Side-chain changes in a minibinder directed at a HicB-like antitoxin protein

The target, a HicB-like antitoxin domain-containing protein from Lactiplantibacillus fabifermentans, was modelled with this sequence: MKMSKTHKGDFMTTEIVTYPIIVTAAGEGVHVTIPDIAGGETQGEDFVDGVNRAMLLIGQVLSRQPHLPAPSKLNELTLPEHAQAVYVAVDLTMYRQRFPVKVAVPVELPAYLVEASAAHNLDLDKFTTAVLAARLDM

The starting design was a 74-residue minibinder: QKLYTAKEAAEIFEKLRERLYEEAKKIAKKYRKKGFSSFDASSLLSAFVVVARKEGDKYSLSVKFLGNPRFFLQ

The site centred on the target strand running from His82 to Asp91, which paired with the binder's first strand. The binder's first helix lay across target Ile16, Thr18, Leu74 and Tyr87, while its second strand and the following loop met the target helix bearing Phe47 and Val48. All structures and binding effects described here, however plausible, were computed rather than measured. Each variant was made from, and compared with, the best design so far, called the template.

According to the structural model, Ala41His + Val51Tyr + Lys64Ile decreased binding. On the binder's second strand, Lys64 had rested against target Phe47 and hydrogen-bonded to target Gln84; the shorter, nonpolar isoleucine did neither. Binder Tyr51 kept valine's partners and His41 found no steady one, leaving the lysine as the likeliest loss.

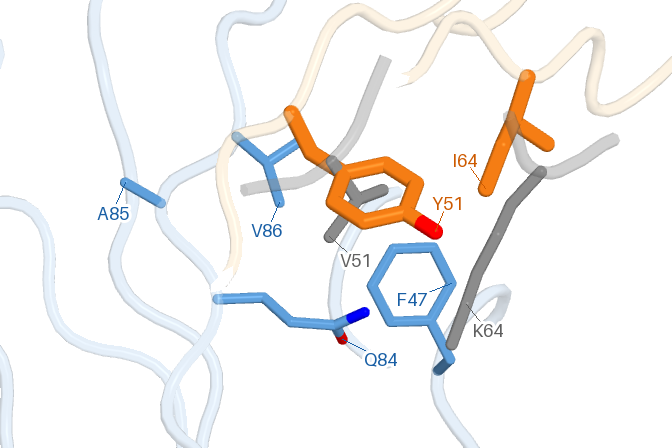
Val51Tyr and Lys64Ile near target Phe47, Gln84 and Val86, with old side chains gray, new ones orange and target residues blue. Throughout, dashed lines are the polar contacts of just the one model drawn; the description keeps to bonds found in a majority of the models.

With Phe72Leu, the binder's predicted hold on the target was essentially unchanged. This loop residue grazed target Tyr95 and Arg98 as phenylalanine, and Leu56 and Tyr95 as leucine, so its ring apparently contributed little.

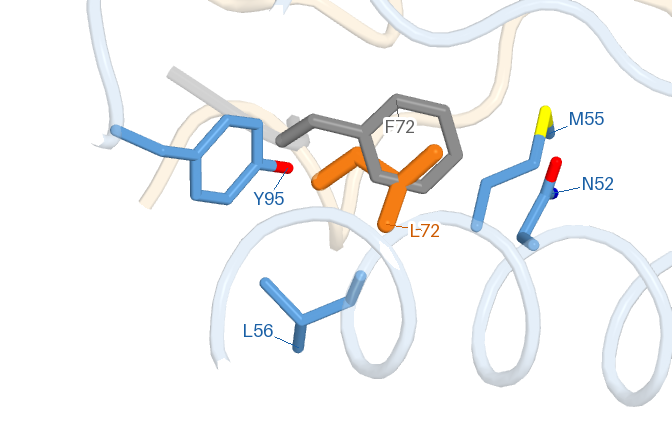
Phe72Leu near target Leu56 and Tyr95.

In silico, the affinity of the Arg17Val + Ser37Glu + Arg53Leu variant declined relative to the template. From the binder's first helix, Arg17 had reached target Thr18, Pro71 and Tyr87, whereas valine only brushed Thr18. Binder Leu53 gave up packing against target His82 and Gln84, and Glu37 lost a marginal contact. The reach of either arginine may have mattered.

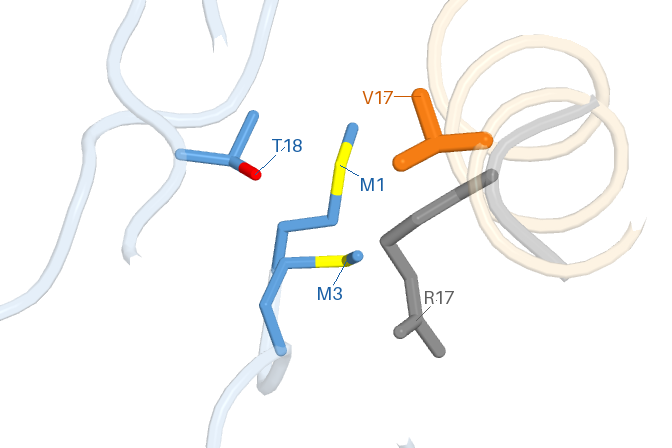
Arg17Val near target Met1, Met3 and Thr18, with the old binder laid onto the new pose.

Introducing Ala28Leu + Lys54Ile + Leu66Met produced no clear shift in predicted binding. Binder residue 28 exchanged target Thr14 for Ile16, and Met66 covered the same hydrophobic target patch as leucine: Phe47, Val48 and Val51. Binder Ile54 stayed against target Leu79 but lost its backbone hydrogen bonds; the contacts did not explain why this cost so little.

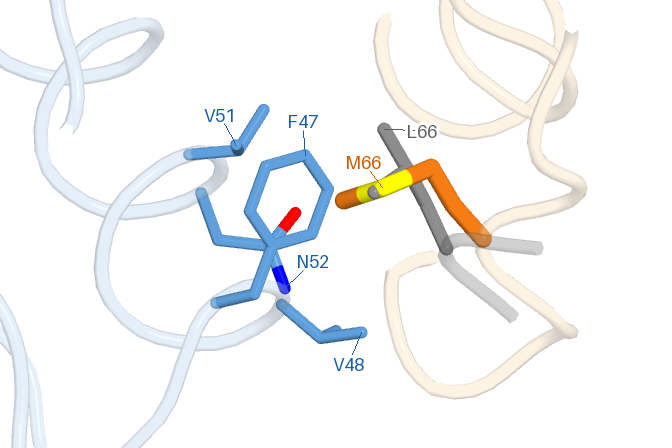
Leu66Met near target Phe47, Val48 and Val51.

When the binder carried Ala9Pro + Ser46Pro + Arg53Pro, its computed affinity fell sharply, and it could no longer be placed reliably on the target. The changes lay in both helices and the pairing strand. Proline lacks a backbone amide hydrogen and restricts the chain's geometry, so any of them might have disrupted the fold.

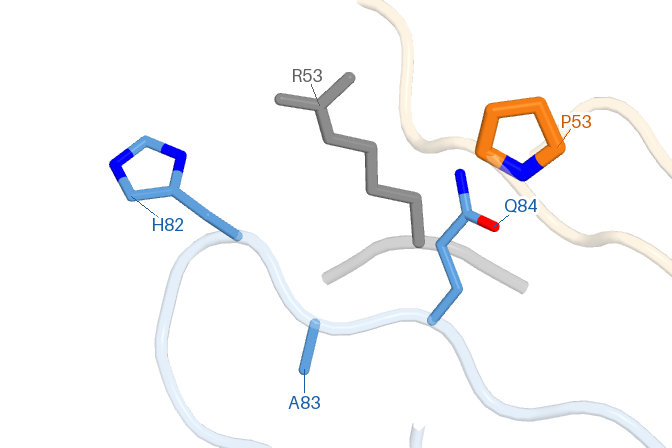
Arg53Pro with target His82, Ala83 and Gln84.

The sequence containing Ala24Ser was predicted to bind about as tightly as the template. In the first helix, alanine had sat against target Ile16, while serine lightly touched Ile16 and Ala89. A small polar group seemed tolerable here, but brought no benefit.

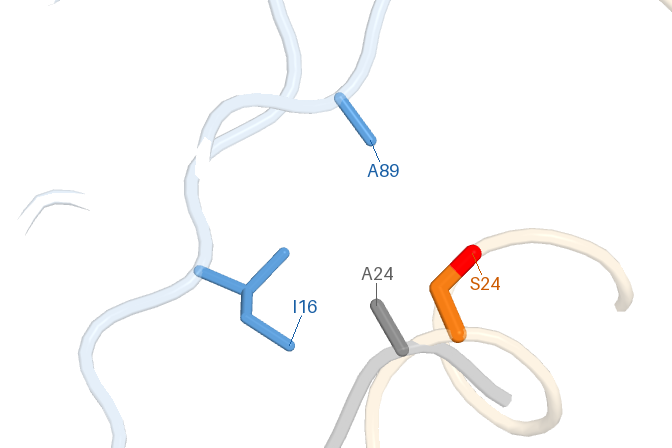
Ala24Ser near target Ile16 and Ala89.

In the model, Asp40Pro + Phe65Leu + Pro69Thr left binding largely unaffected. Binder positions 40 and 69 had no lasting target contact before or after, and position 65 only skimmed target Val48, which probably explained the tolerance. The starting design was still the template.

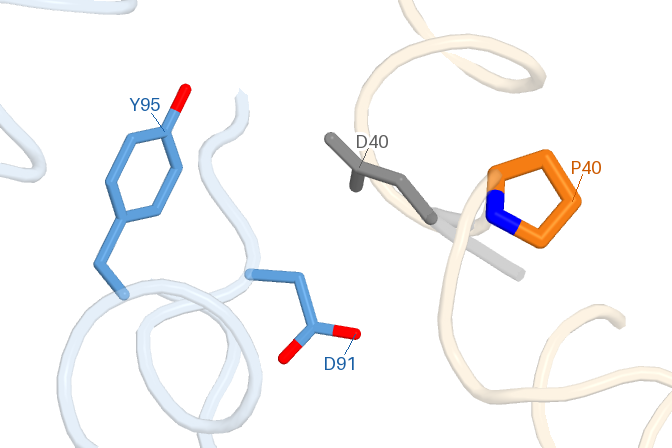
Asp40Pro with target Asp91 and Tyr95.

With Tyr21His, the binder's modelled hold tightened, and this variant became the template. On the first helix, tyrosine had contacted target Met1 and Ile16; histidine kept Ile16 and took up Thr18. The smaller polar ring may have better suited this partly hydrophobic, partly polar strand surface. Farther away, binder Glu55 gained a hydrogen bond to target His82, so the benefit of this single change need not have been wholly local.

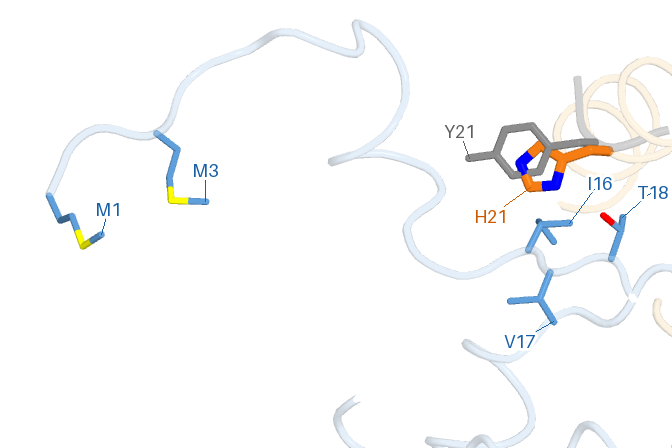
Tyr21His near target Met1, Ile16 and Thr18.

The computed affinity of the Ala24Glu + Arg53Gln + Leu66Ile variant dropped below the template's. Binder residue 24 moved from target Ile16 to Ala89, placing a charge against a nonpolar surface, and binder Ile66 lost target Val51. Binder Gln53 formed a hydrogen bond to target Gln84, but binder Lys64 lost its own. Any of these differences could have contributed.

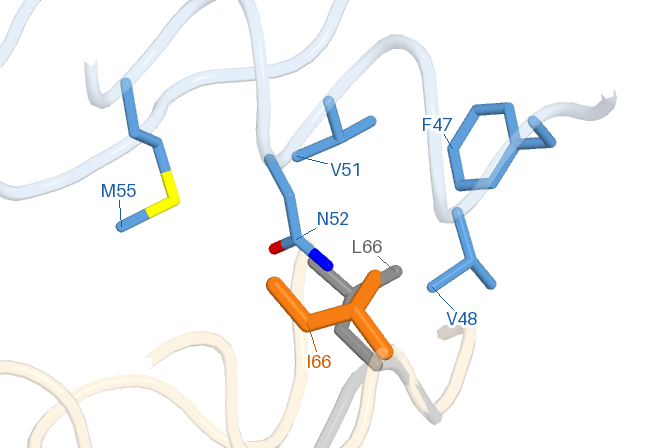
Leu66Ile near target Phe47, Val48 and Val51.

Introducing Ala9Tyr + Leu20Met + Arg53Lys brought a large decline in predicted binding. In the binder's first helix, Tyr9 pressed against target Leu74 and Asn75, where alanine had hardly reached, and Met20 lost target Thr18. Binder Lys53 kept target His82 but not Gln84. Unchanged binder Phe13 and Arg17 also shed contacts, suggesting that the helix sat less well.

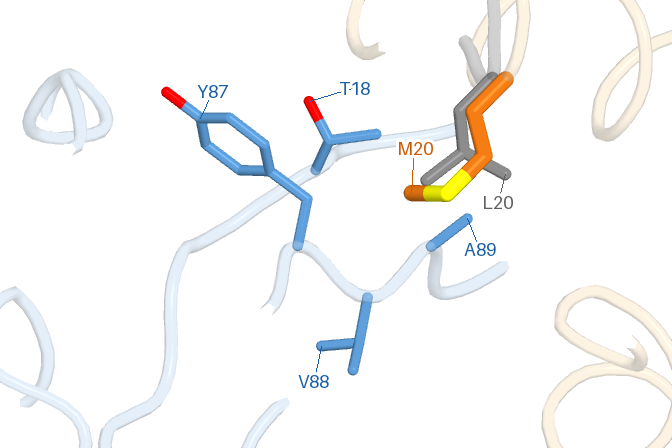
Leu20Met near target Thr18, Tyr87, Val88 and Ala89.

When the binder carried Ser42Met + Arg53Lys + Lys54Arg, its expected affinity rose, and all three changes entered the template. In the second helix, Met42 reached target Asn52 and Met55, where serine had had no steady partner. Binder Arg54 kept the strand pairing, while adding a hydrogen bond to the backbone of target Leu79 and contact with Glu81; its guanidinium group plausibly suited this acidic loop. Binder Lys53 retained target His82 and Gln84. The individual contributions were not separated.

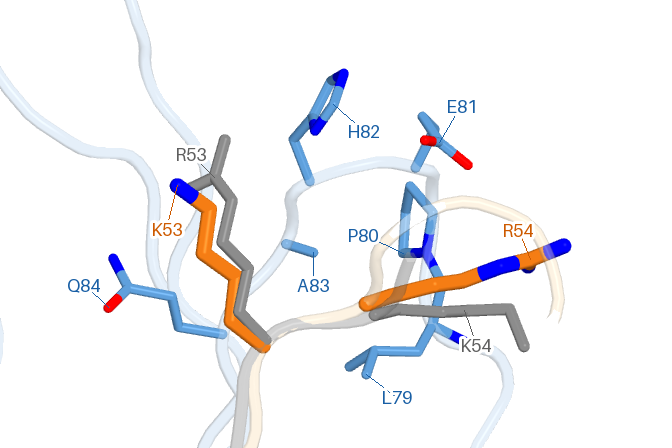
Lys54Arg and Arg53Lys along target residues Leu79 to Gln84.

The sequence containing Thr5Pro + Lys33Glu + Leu45Ile bound with much the same predicted tightness and was not retained. Binder positions 5 and 33 remained off the interface. In the second helix, Ile45 kept target Asp91 but lost Val90, apparently a minor contact.

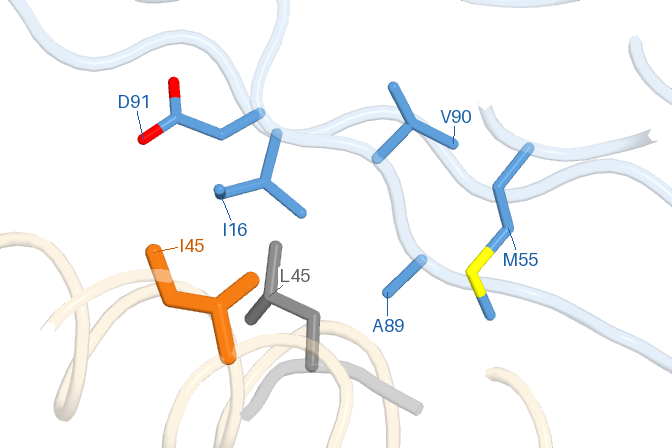
Leu45Ile near target Val90 and Asp91.

According to the model, Glu14Trp + Lys25Glu + Lys64Arg greatly decreased binding. Binder Trp14 settled against target Tyr87, which glutamate had scarcely touched, but the pose shifted and binder Leu20 lost target Tyr87 and Val88. Binder Glu25 left target Ile16, and Arg64 lacked lysine's hydrogen bond to target Gln84. The bulky indole may have displaced the first helix, although the other changes could also have been responsible.

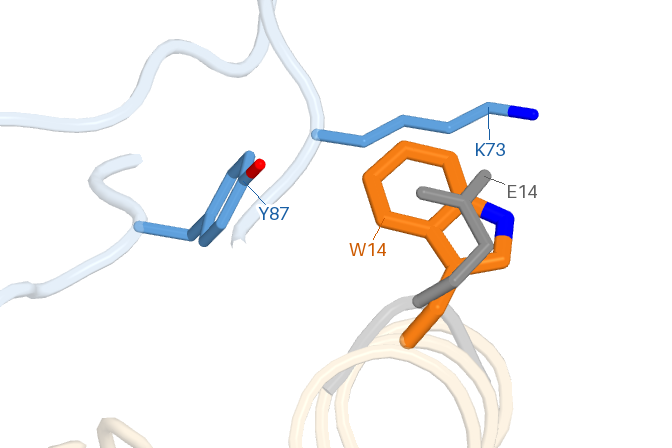
Glu14Trp near target Lys73 and Tyr87.

With His21Phe + Phe39Tyr + Arg54Lys, the predicted hold loosened. Binder Phe21 still met target Ile16 and Thr18, though without histidine's polarity, and position 39 stayed clear of the target. Lysine at binder position 54 preserved the strand pairing but surrendered the hydrogen bond to target Leu79 and the packing against Glu81. This supported a role for arginine without proving it.

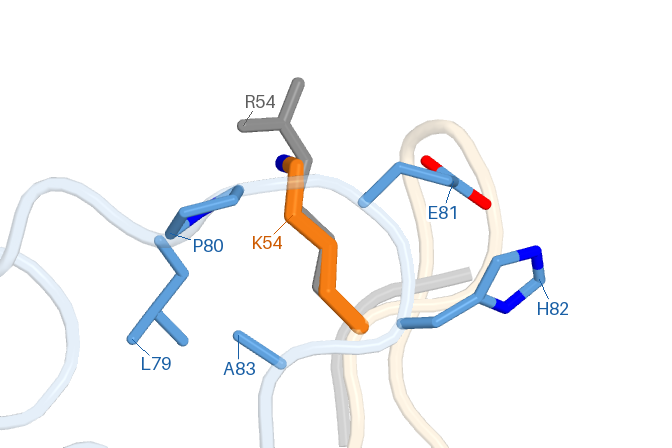
Arg54Lys near target Leu79, Glu81 and His82.

In silico, the affinity of the Phe39Glu + Gly67Pro + Asn68Lys variant improved on the template, which it replaced. Binder positions 39 and 68 made no stable contact in either form. Unlike glycine, Pro67 lay against target Val48, taking over from binder Leu66, and binder Pro69 now met target Asn52. Proline may have stiffened the loop in a useful shape, but it was not tested alone.

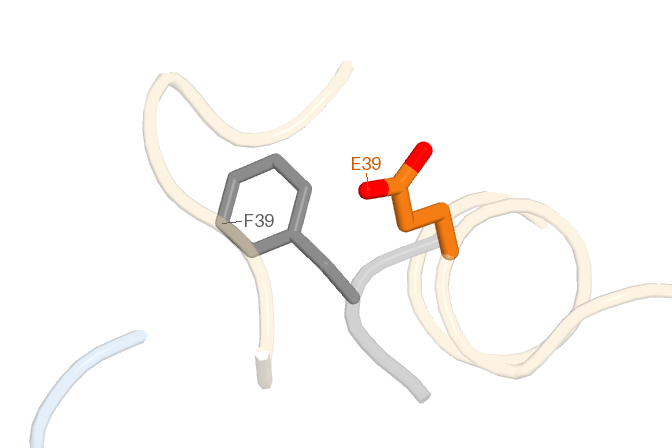
Phe39Glu, with no target residue close enough to be drawn.

Introducing Ala10Ile + Ala24Gly + Pro69Leu gave a steep decline in modelled binding. Binder Ile10 made fuller contact than alanine with target Leu74 and Asn75, yet along the same helix His21 lost target Thr18 and Ala28 lost target Ile16. Binder Gly24 only grazed that isoleucine, and Leu69 lost target Asn52. Greater flexibility in the helix and loop, or crowding at position 10, could have been the cause.

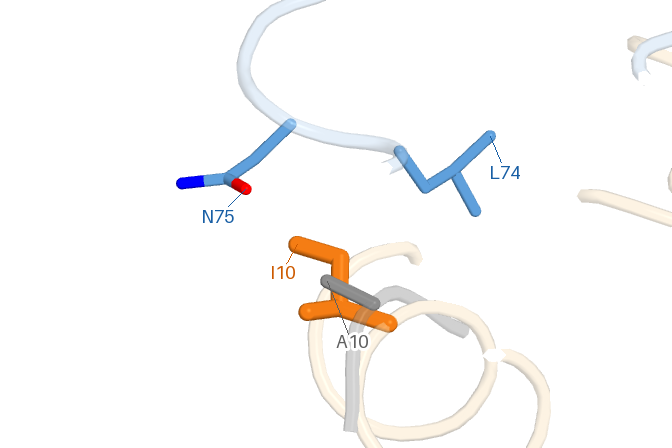
Ala10Ile near target Leu74 and Asn75.

The best design thus carried Tyr21His + Phe39Glu + Ser42Met + Arg53Lys + Lys54Arg + Gly67Pro + Asn68Lys, and was predicted to bind far better than the start: QKLYTAKEAAEIFEKLRERLHEEAKKIAKKYRKKGFSSEDAMSLLSAFVVVAKREGDKYSLSVKFLPKPRFFLQ

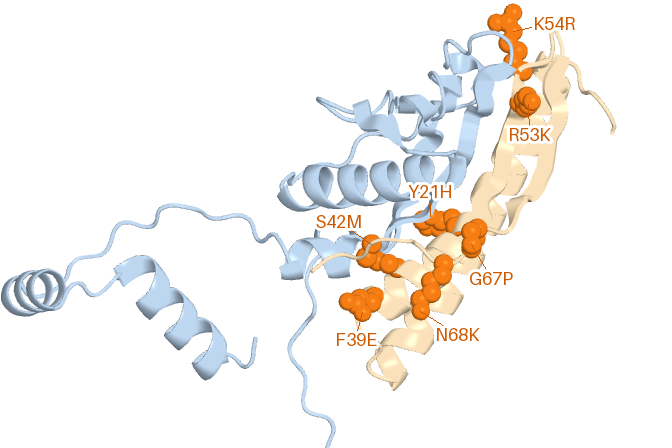
The final complex, with the target pale blue, the binder pale orange and side chains that differ from the start as orange spheres.

Taken together, the predictions favored a binder whose residues 50, 52 and 54 paired through the backbone with the target strand from His82 to Tyr87. Arginine appeared best at 54, where it finally formed a salt bridge with target Glu81. On the first helix, the favored arrangement had hydrophobic Phe13 and Leu20 and a long Arg17 around target Tyr87, a small residue at 24, and histidine at 21 against target Ile16 and Thr18, the only gain traced to a single change. It also kept Lys64 between target Phe47 and Gln84, with nonpolar Leu66, Pro67 and Pro69 along the adjoining target helix.

The predictions disfavored prolines placed together in the helices and pairing strand, loss of binder Lys64's hydrogen bond, and extra bulk at binder positions 9, 10 and 14, although each warning came from combined changes. Those bulkier variants gained local contacts while losing others along the first helix, so added packing seemed of little value unless that helix stayed seated.